One leucine, set on a helix of the DUF1659 domain-containing protein from Bacillaceae, touches both chains of the antibody Fv considered here. All structures and binding effects that follow are computed, and none has been measured.

Target sequence: MAQSLIQQSQLRLVFEVGTDEAGKPMYRRKSFNNMKVTATPEQLLAVSQALASLQTYPLAQIERSDMHFITN

Starting design: VH: EVQLVQSGAEVKKPGESLKISCKGSGYNFTKSSIGWVRQMPGKGLEWMGIIFLSYSITRYSPSFQGQVTISADKSISTAYLQWSSLKASDTAMYYCARAKGLLLRYDFWGQGTLVTVSS VL: DIQMTQSPSSLSASVGDRVTITCRASQSVKLNLNWYQQKPGKAPKLLIYAASNLRSGVPSRFSGSGSGTDFTLTISSLQPEDFATYYCQQYSGFLSTFGQGTKVEVK

A model of the two together, with the target as the first chain:
Amino acid sequence: MAQSLIQQSQLRLVFEVGTDEAGKPMYRRKSFNNMKVTATPEQLLAVSQALASLQTYPLAQIERSDMHFITN
Amino acid sequence: EVQLVQSGAEVKKPGESLKISCKGSGYNFTKSSIGWVRQMPGKGLEWMGIIFLSYSITRYSPSFQGQVTISADKSISTAYLQWSSLKASDTAMYYCARAKGLLLRYDFWGQGTLVTVSS
Amino acid sequence: DIQMTQSPSSLSASVGDRVTITCRASQSVKLNLNWYQQKPGKAPKLLIYAASNLRSGVPSRFSGSGSGTDFTLTISSLQPEDFATYYCQQYSGFLSTFGQGTKVEVK
């Protein structure tokens, strides 16, 4: 029977850095690898707020990307 | 088109409970946030709190923490504002408003729900 | 909790006037400041976001400036439809506060 094992977790912070010539929002992303796979949304938001405080652009979104290995 | 439709006006007595609703349509409800704003008669806007639907996280103004509950039912694209025990001072207009993600930028607003609490 | 103080609380103006409204935060909110317009009996409308960005569909006579603690909304040439109450809103730390509002009245 195949199993799915969470192996890696990445946190991505998405900052709004301005608008393009058409007035559409522009974004900059910053990634942090090797996050604990047990991190909760509250923990990730708290860390993201702390990191956002070190710079001037508004934090528009956070994203979590998990990598799983499929094993037997 | 994006719409936020709130439940109808309410007339209540002090001590009664109340739950008002805000139904979103015309956009991806779960990728948004819904804020609640109070406006007492003749007064300005007061930010009450927000639910970040993508993260299932709520935040409250210190002035409203413990006074109200913000919740949502994602399956019907509806956010709620709830009191366990109303006071006369809760008489106000209550707006819901949509924001994208974590930006508390309210680009679309509901029509408001008038709540009157009197004995 | 970050306090937002608008100035003035009200003003009288004529069509064509340049109108300036200020908003002061009790501590830095960086660029996390929006402006809204509200007419009687209506929900507020977003005009300016992130201190200086004009929302799509908002007339170019509206502009915003400032950062940190001091912010300004300017209407370069007031039109009849601009008589309303204006609110600033900060959104630092995933919390928010509105200013008390500025009523712009016909002179």

Binder residues carry H: for the heavy chain or L: for the light chain, numbered sequentially along each, and target residues have no prefix. The leucine is L45, which shares its helix with P41, E42 and Q49. The site continues through a loop bearing P58 and L59 into a strand with A60, Q61 and I62, and takes in E16 on another strand. Each round alters the best design so far, called the parent.

Round 1 combines H:Y55V, L:R55Q and L:G93P, and is predicted to impair binding. In CDR-H2, H:Y55 packs against I62 and hydrogen-bonds to its backbone, whereas the short valine contacts only P41. L:P93 gains a backbone hydrogen bond to Q49, and L:55 stays clear of the target. CDR-H3 also loses packing on L45 and P58, so the cost may extend beyond the missing ring. The starting design remains the parent.

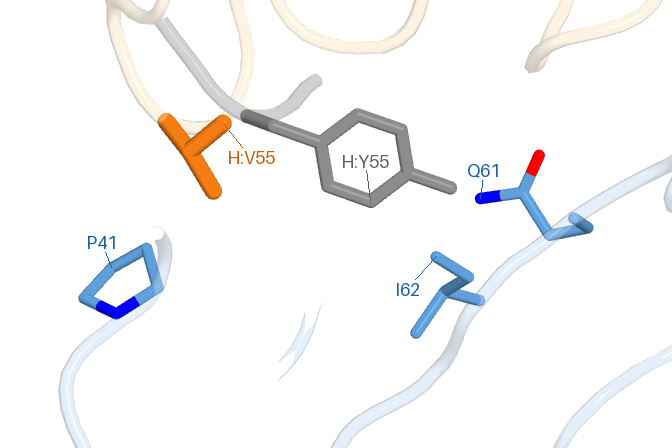
H:Y55V beside P41, Q61 and I62, with the old side chain gray, the new one orange and target residues blue. In every panel, a dashed line is a polar contact in that particular model; the discussion ignores those that don't recur across predictions.

In round 2, H:Y55F, L:L33F and L:S92Y together are predicted to improve binding. Phenylalanine gives up the hydrogen bond but packs on both P41 and I62, nonpolar neighbors that plausibly suit a plain ring. L:Y92 only grazes S53, and L:F33 makes no lasting contact. Elsewhere, H:L102 reaches I62, while L:L31 and L:N32 settle against P58. The credit cannot be divided, and all three changes enter the parent.

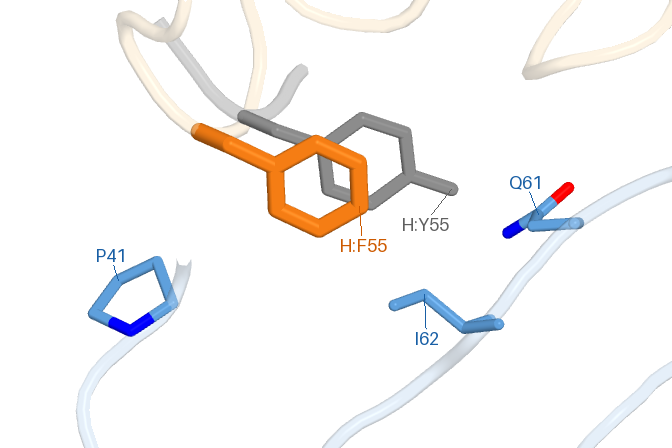
H:Y55F with P41, Q61 and I62.

Round 3 tries H:L102S, L:N32M and L:F94N, which are predicted to impair binding severely. In the parent, H:L102 of CDR-H3 lies against L45 and the stretch from L59 to I62, pairing its backbone with that of A60. L:F94 of CDR-L3 covers L45, Q49 and L59, and L:N32 rests on P58. The variant has no reliable pose, but replacing large hydrophobic side chains with small polar ones probably strips the center of the interface. It is discarded.

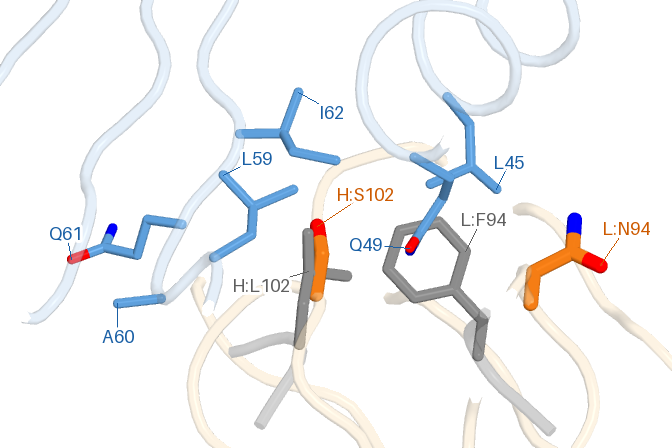
H:L102S and L:F94N with L45, Q49 and L59 through I62.

For round 4, the changes are H:K100R, L:N32Y and L:Y91D, and binding is predicted to improve. L:Y32 in CDR-L1 keeps the packing on P58 and adds a hydrogen bond to the backbone of L59. Tyrosine can lay a ring against proline while offering a hydroxyl to the main chain, which may outweigh some packing lost elsewhere. H:R100 merely brushes A60, as the lysine did, and L:D91 gives up a faint contact with P58. This variant becomes the parent.

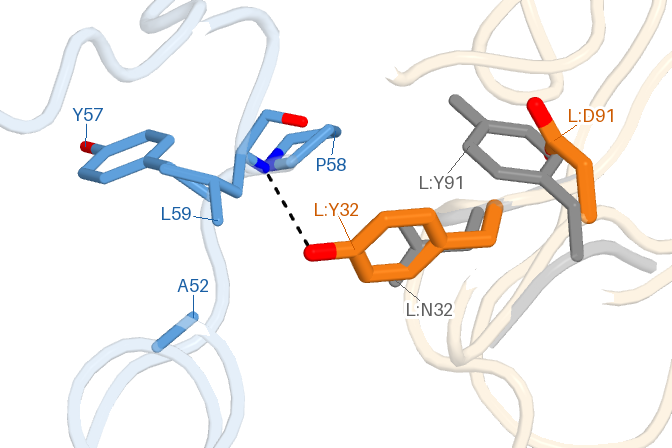
L:N32Y and L:Y91D near A52, Y57, P58 and L59.

Round 5 introduces H:I57L, L:Y32F and L:N53L, a set predicted to impair binding greatly. The parent's H:I57 fits against P41, E42 and L45, and its L:N53 touches T19. No dependable pose emerges, so the new contacts are unknown. Phenylalanine cannot make the side-chain hydrogen bond to L59, and leucine branches differently from isoleucine, so either could contribute. The parent stands.

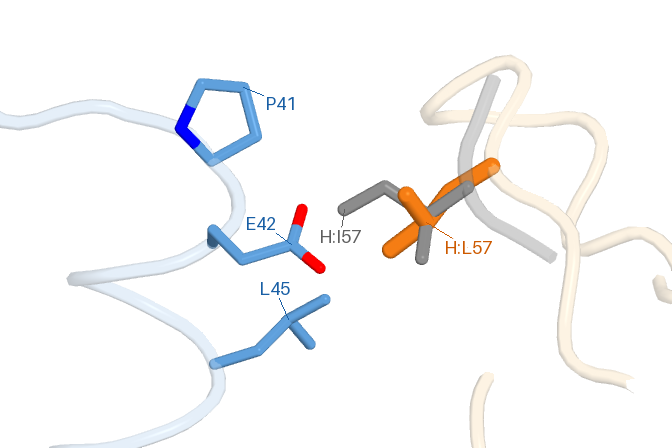
H:I57L beside P41, E42 and L45.

With H:K31D, L:G93A and L:L95I, round 6 is predicted to leave binding about the same. The added methyl of L:A93 turns a glancing contact with Q49 into packing, while H:31 and L:95 have no steady contact before or after. A small new contact need not bring a net gain, and the changes are not kept.

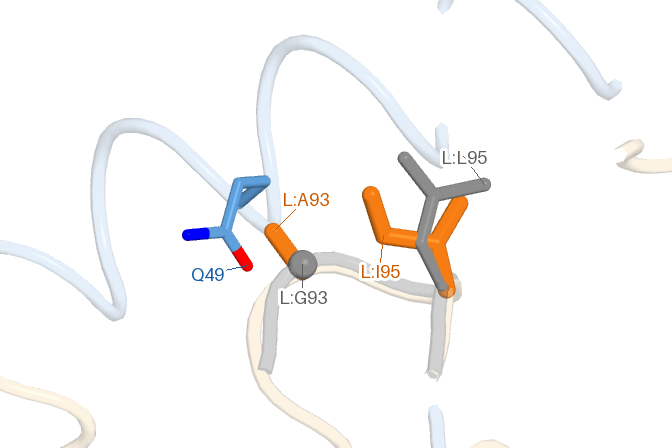
L:G93A and L:L95I with Q49.

Round 7 repeats L:G93A and L:L95I, now with L:F94Y, and is predicted to improve binding. L:Y94 preserves the ring's packing on L45 and Q49 and adds hydrogen bonds to their backbones. L:A93 again meets Q49, L:I95 stays off the target, and H:F55 now reaches L45. Comparison with round 6 points to the tyrosine as the likely source of the gain, although that round also carried H:K31D. All three changes are carried forward.

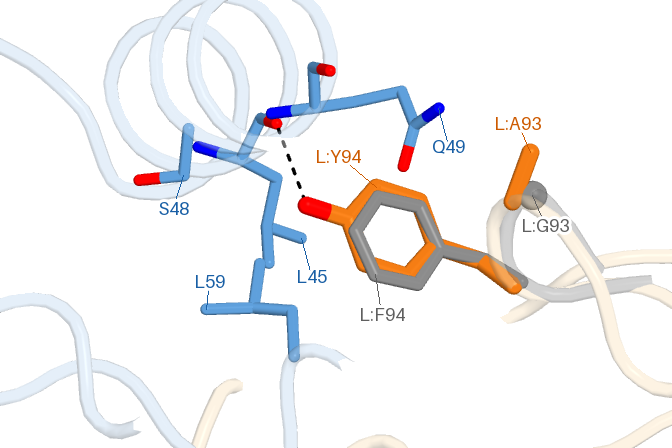
L:F94Y and L:G93A with L45, S48, Q49 and L59.

The changes of round 8, H:I57T, H:R105S and L:Y32Q, are predicted to impair binding sharply. The smaller, more polar H:T57 keeps E42 but loses P41 and L45. L:Q32 still meets P58, without the hydrogen bond to L59. H:S105 cannot maintain the salt bridge to E16, though H:R100 takes it over. Since that charge remains paired, the other losses may matter more. The parent is retained.

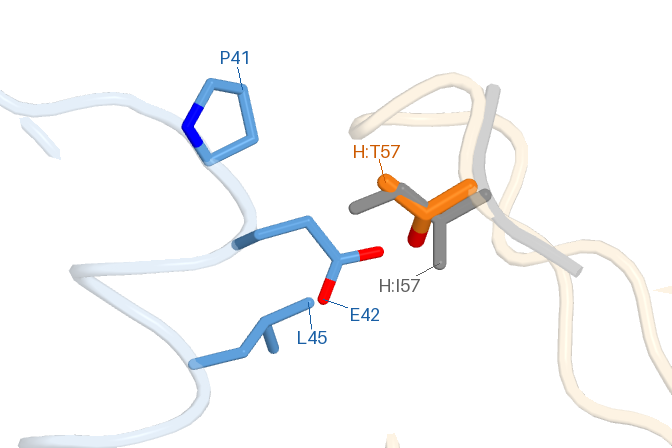
H:I57T against P41, E42 and L45.

Round 9 brings H:I57S, L:Y49D and L:A50L, with binding predicted to be heavily impaired. The variant cannot be placed with confidence. Serine offers little to replace isoleucine's packing on the helix. The framework residue L:Y49 and its neighbor L:A50 both skim E16 in the parent, so aspartate could repel that glutamate and leucine could crowd it. None is adopted.

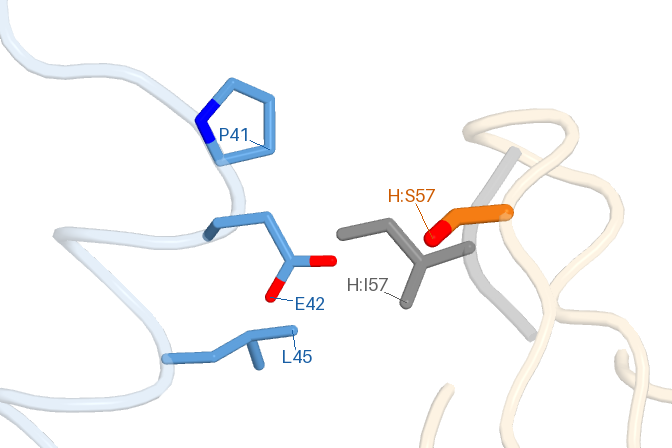
H:I57S, laid onto the parent's pose, with P41, E42 and L45.

Round 10 makes H:G101V, H:L102I and L:Y92G, and these are predicted to impair binding substantially. H:V101 gains packing on Q61, but H:I102 loses both L45 and the backbone hydrogen bond with A60. Adjacent beta-branched residues may distort this part of CDR-H3. L:G92 also forfeits the hydrogen bond that L:Y92 makes to Q49 in the current parent, which stays in place.

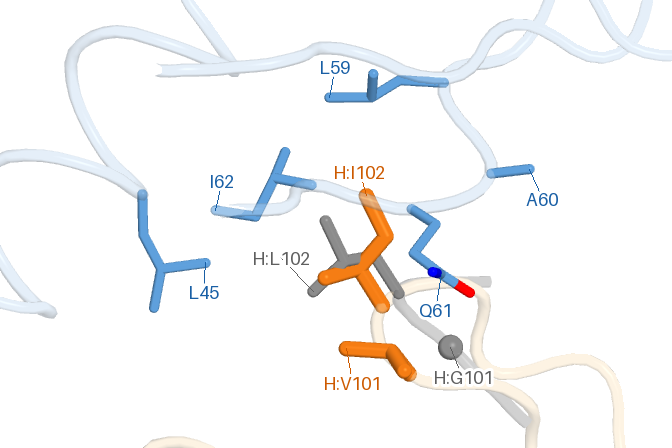
H:L102I and H:G101V with L45 and L59 through I62.

In round 11, L:Y49H, L:A93T and L:Y94M are predicted to impair binding by a wide margin. L:H49 gains a hydrogen bond to E16. However, L:T93 hardly reaches Q49, and L:M94 keeps only its packing on L45. H:F55 and H:I57 both lose P41, and H:I57 loses L45 too. A bond at the edge apparently cannot repay a looser fit along the helix, and the variant is dropped.

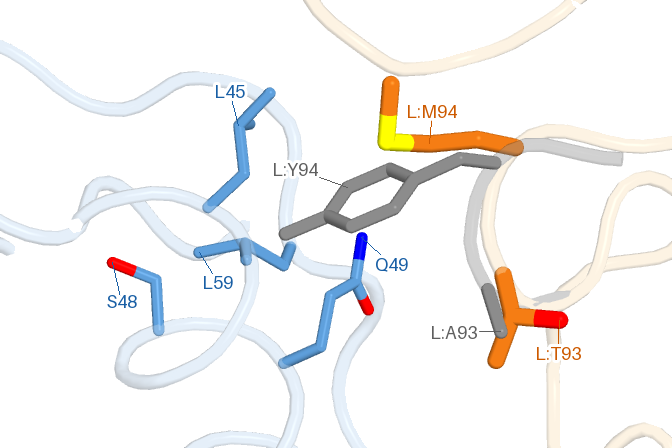
L:Y94M and L:A93T with L45, S48, Q49 and L59.

Round 12 tests H:L103N, L:Y49L and L:Y92G, which are predicted to impair binding drastically. H:L103 normally covers P58, L59 and A60, a nonpolar stretch that should suit an amide poorly. Glycine again removes the side chain bonded to Q49, and L:49 loses its ring. Without a trustworthy pose, these explanations remain conjecture. The parent is unchanged.

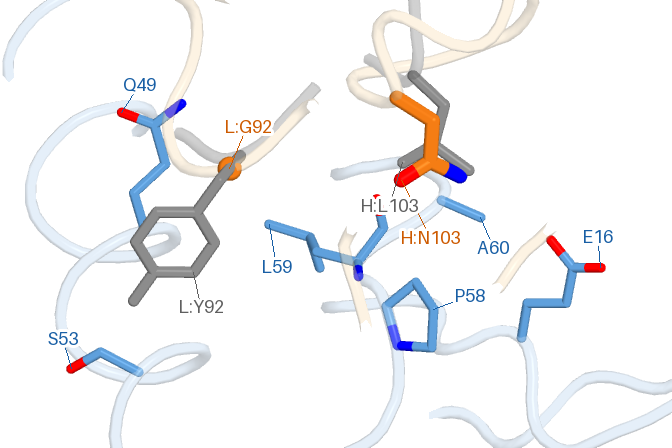
H:L103N and L:Y92G with E16, Q49, S53, P58, L59 and A60.

H:L102F, H:R105E and L:Y94K make up round 13, and binding is predicted to be severely impaired. Again the pose is unresolved. Glutamate at H:105 would face the like charge of E16, lysine at L:94 would bring a charge against L45, and phenylalanine may be too bulky for the space H:L102 fills. The set is rejected.

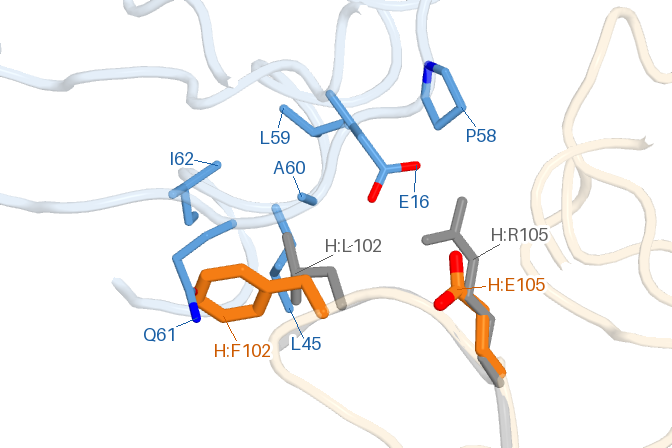
H:L102F and H:R105E, laid onto the parent's pose, with E16, L45 and P58 through I62.

Round 14 restores three starting residues through H:F55Y, L:A93G and L:Y94F, and is predicted to impair binding. H:Y55 recovers its hydrogen bond to I62 but loses P41 and L45. L:G93 slips from Q49, and L:F94 exchanges its hydrogen bonds to the helix for packing on L59. Consistent with rounds 2 and 7, a hydroxyl seems useful at L:94 and dispensable at H:55. The parent keeps its residues.

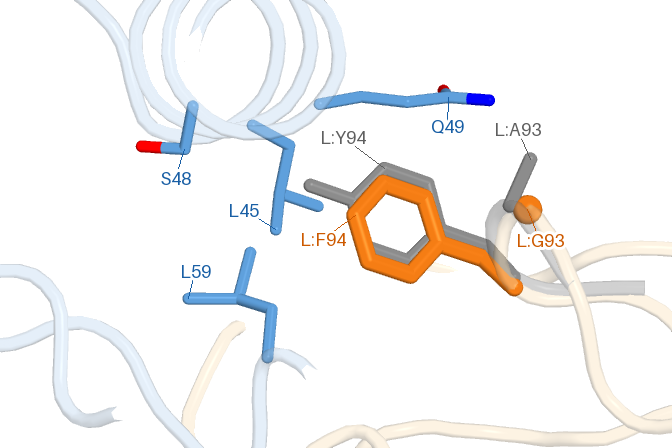
L:Y94F and L:A93G with L45, S48, Q49 and L59.

Round 15 joins L:Y92I and L:A93S to L:Y94F, and this too is predicted to impair binding. L:S93 forms a hydrogen bond to Q49, but L:I92 loses one, and L:F94 again lacks the bonds to the helix backbone. H:F55 also leaves L45. The serine seems an incomplete substitute for the tyrosine hydroxyls, so the parent is kept.

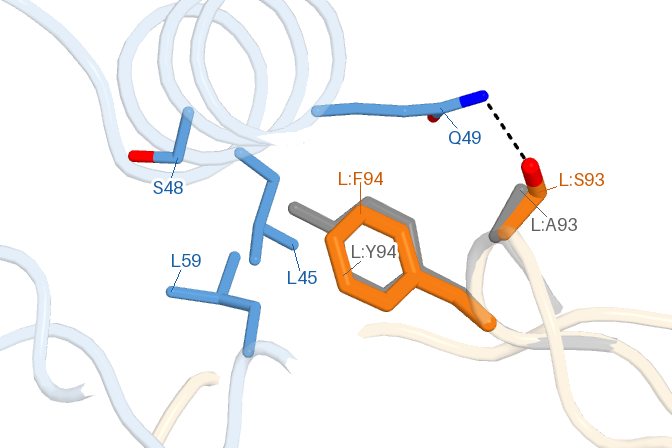
L:Y94F and L:A93S with L45, S48, Q49 and L59.

In round 16, H:F55M, H:G101H and L:Y32L are predicted to impair binding strongly. H:M55 holds P41 and I62 but not L45, and L:L32 holds P58 without bonding to L59. H:H101 packs on A60 and Q61 and hydrogen-bonds to Q61, yet H:L103 comes away from P58 and L59. As in round 10, enlarging this glycine may gain a local contact at its neighbors' expense. These changes are set aside.

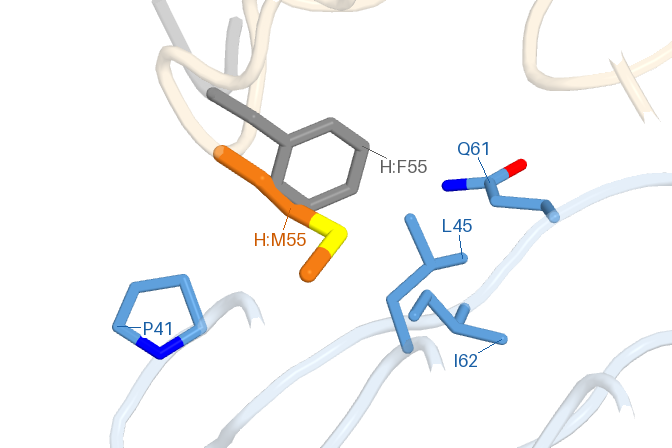
H:F55M with P41, L45, Q61 and I62.

Round 17 applies H:L103I, L:Y92F and L:Y94M, and a large impairment of binding is predicted. H:I103 touches the same residues as leucine, so its contacts explain nothing of the loss. L:F92 no longer engages Q49, L:M94 packs on L45 and Q49 without hydrogen bonds, and L:A93 loses its packing. The weakened CDR-L3 contacts are the likelier cause, and the parent remains.

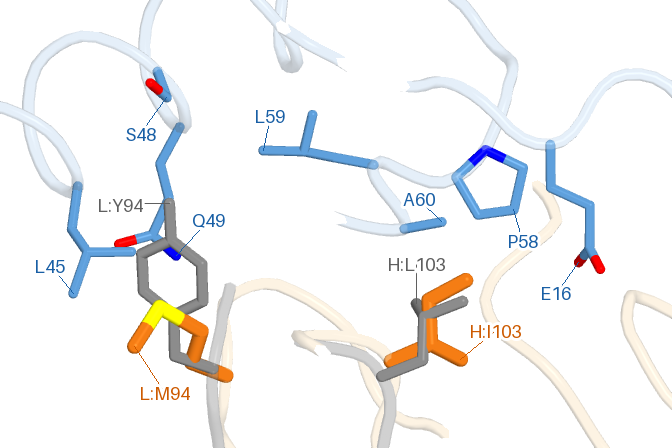
H:L103I and L:Y94M with E16, L45, S48, Q49, P58, L59 and A60.

Round 18 combines H:S32Y, L:A93S and L:I95P, which are predicted to impair binding profoundly. No credible pose results, and the old contacts say little about why, since only L:A93 steadily touches the target, at Q49. Proline might bend the loop that presents L:Y94, or the new ring might crowd CDR-H1. The variant is not kept.

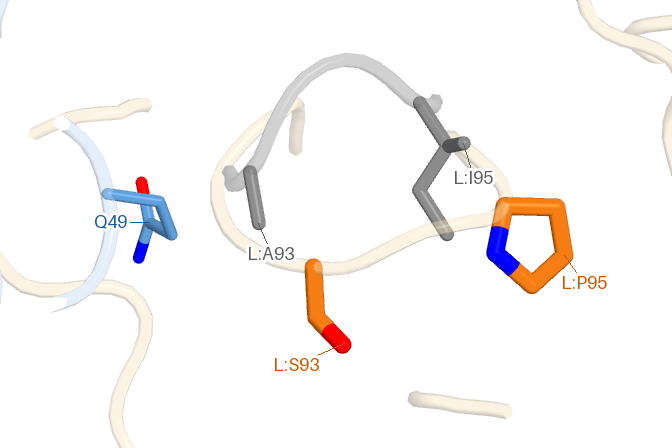
L:A93S and L:I95P, laid onto the parent's pose, with Q49.

The best design is that of round 7, carrying H:Y55F, H:K100R, L:N32Y, L:L33F, L:Y91D, L:S92Y, L:G93A, L:F94Y and L:L95I. It is predicted to bind far better than the start, with a confidently modelled interface.

Final design: VH: EVQLVQSGAEVKKPGESLKISCKGSGYNFTKSSIGWVRQMPGKGLEWMGIIFLSFSITRYSPSFQGQVTISADKSISTAYLQWSSLKASDTAMYYCARARGLLLRYDFWGQGTLVTVSS VL: DIQMTQSPSSLSASVGDRVTITCRASQSVKLYFNWYQQKPGKAPKLLIYAASNLRSGVPSRFSGSGSGTDFTLTISSLQPEDFATYYCQQDYAYISTFGQGTKVEVK

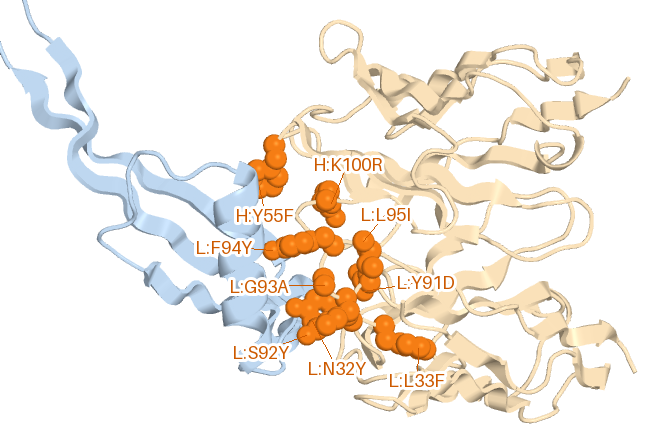
The whole final complex, with the target pale blue, the binder pale orange and side chains that differ from the start as orange spheres.

The predictions favor closely fitted hydrophobic side chains at the center: H:F55 and H:I57 against P41 and L45, H:L102 bridging L45 and the strand while pairing with the A60 backbone, and H:L103 over P58 to A60. Around them, they favor tyrosines that can hydrogen-bond, with L:Y94 on the backbone of L45 and Q49, L:Y32 on that of L59, and L:Y92 on Q49 beside a small L:A93. Positive residues complete the interface: H:R105 pairs with E16, while H:R59 meets E42 and L:K30 bonds to the backbone of S53 and Q55, though these last two are never varied.

Because the changes come in groups, the cautions are inferences. The predictions disfavor shrinking or reshaping the central hydrophobic residues, making them polar, stripping hydroxyls from the contacting light-chain tyrosines, enlarging H:G101, and placing negative charge near E16.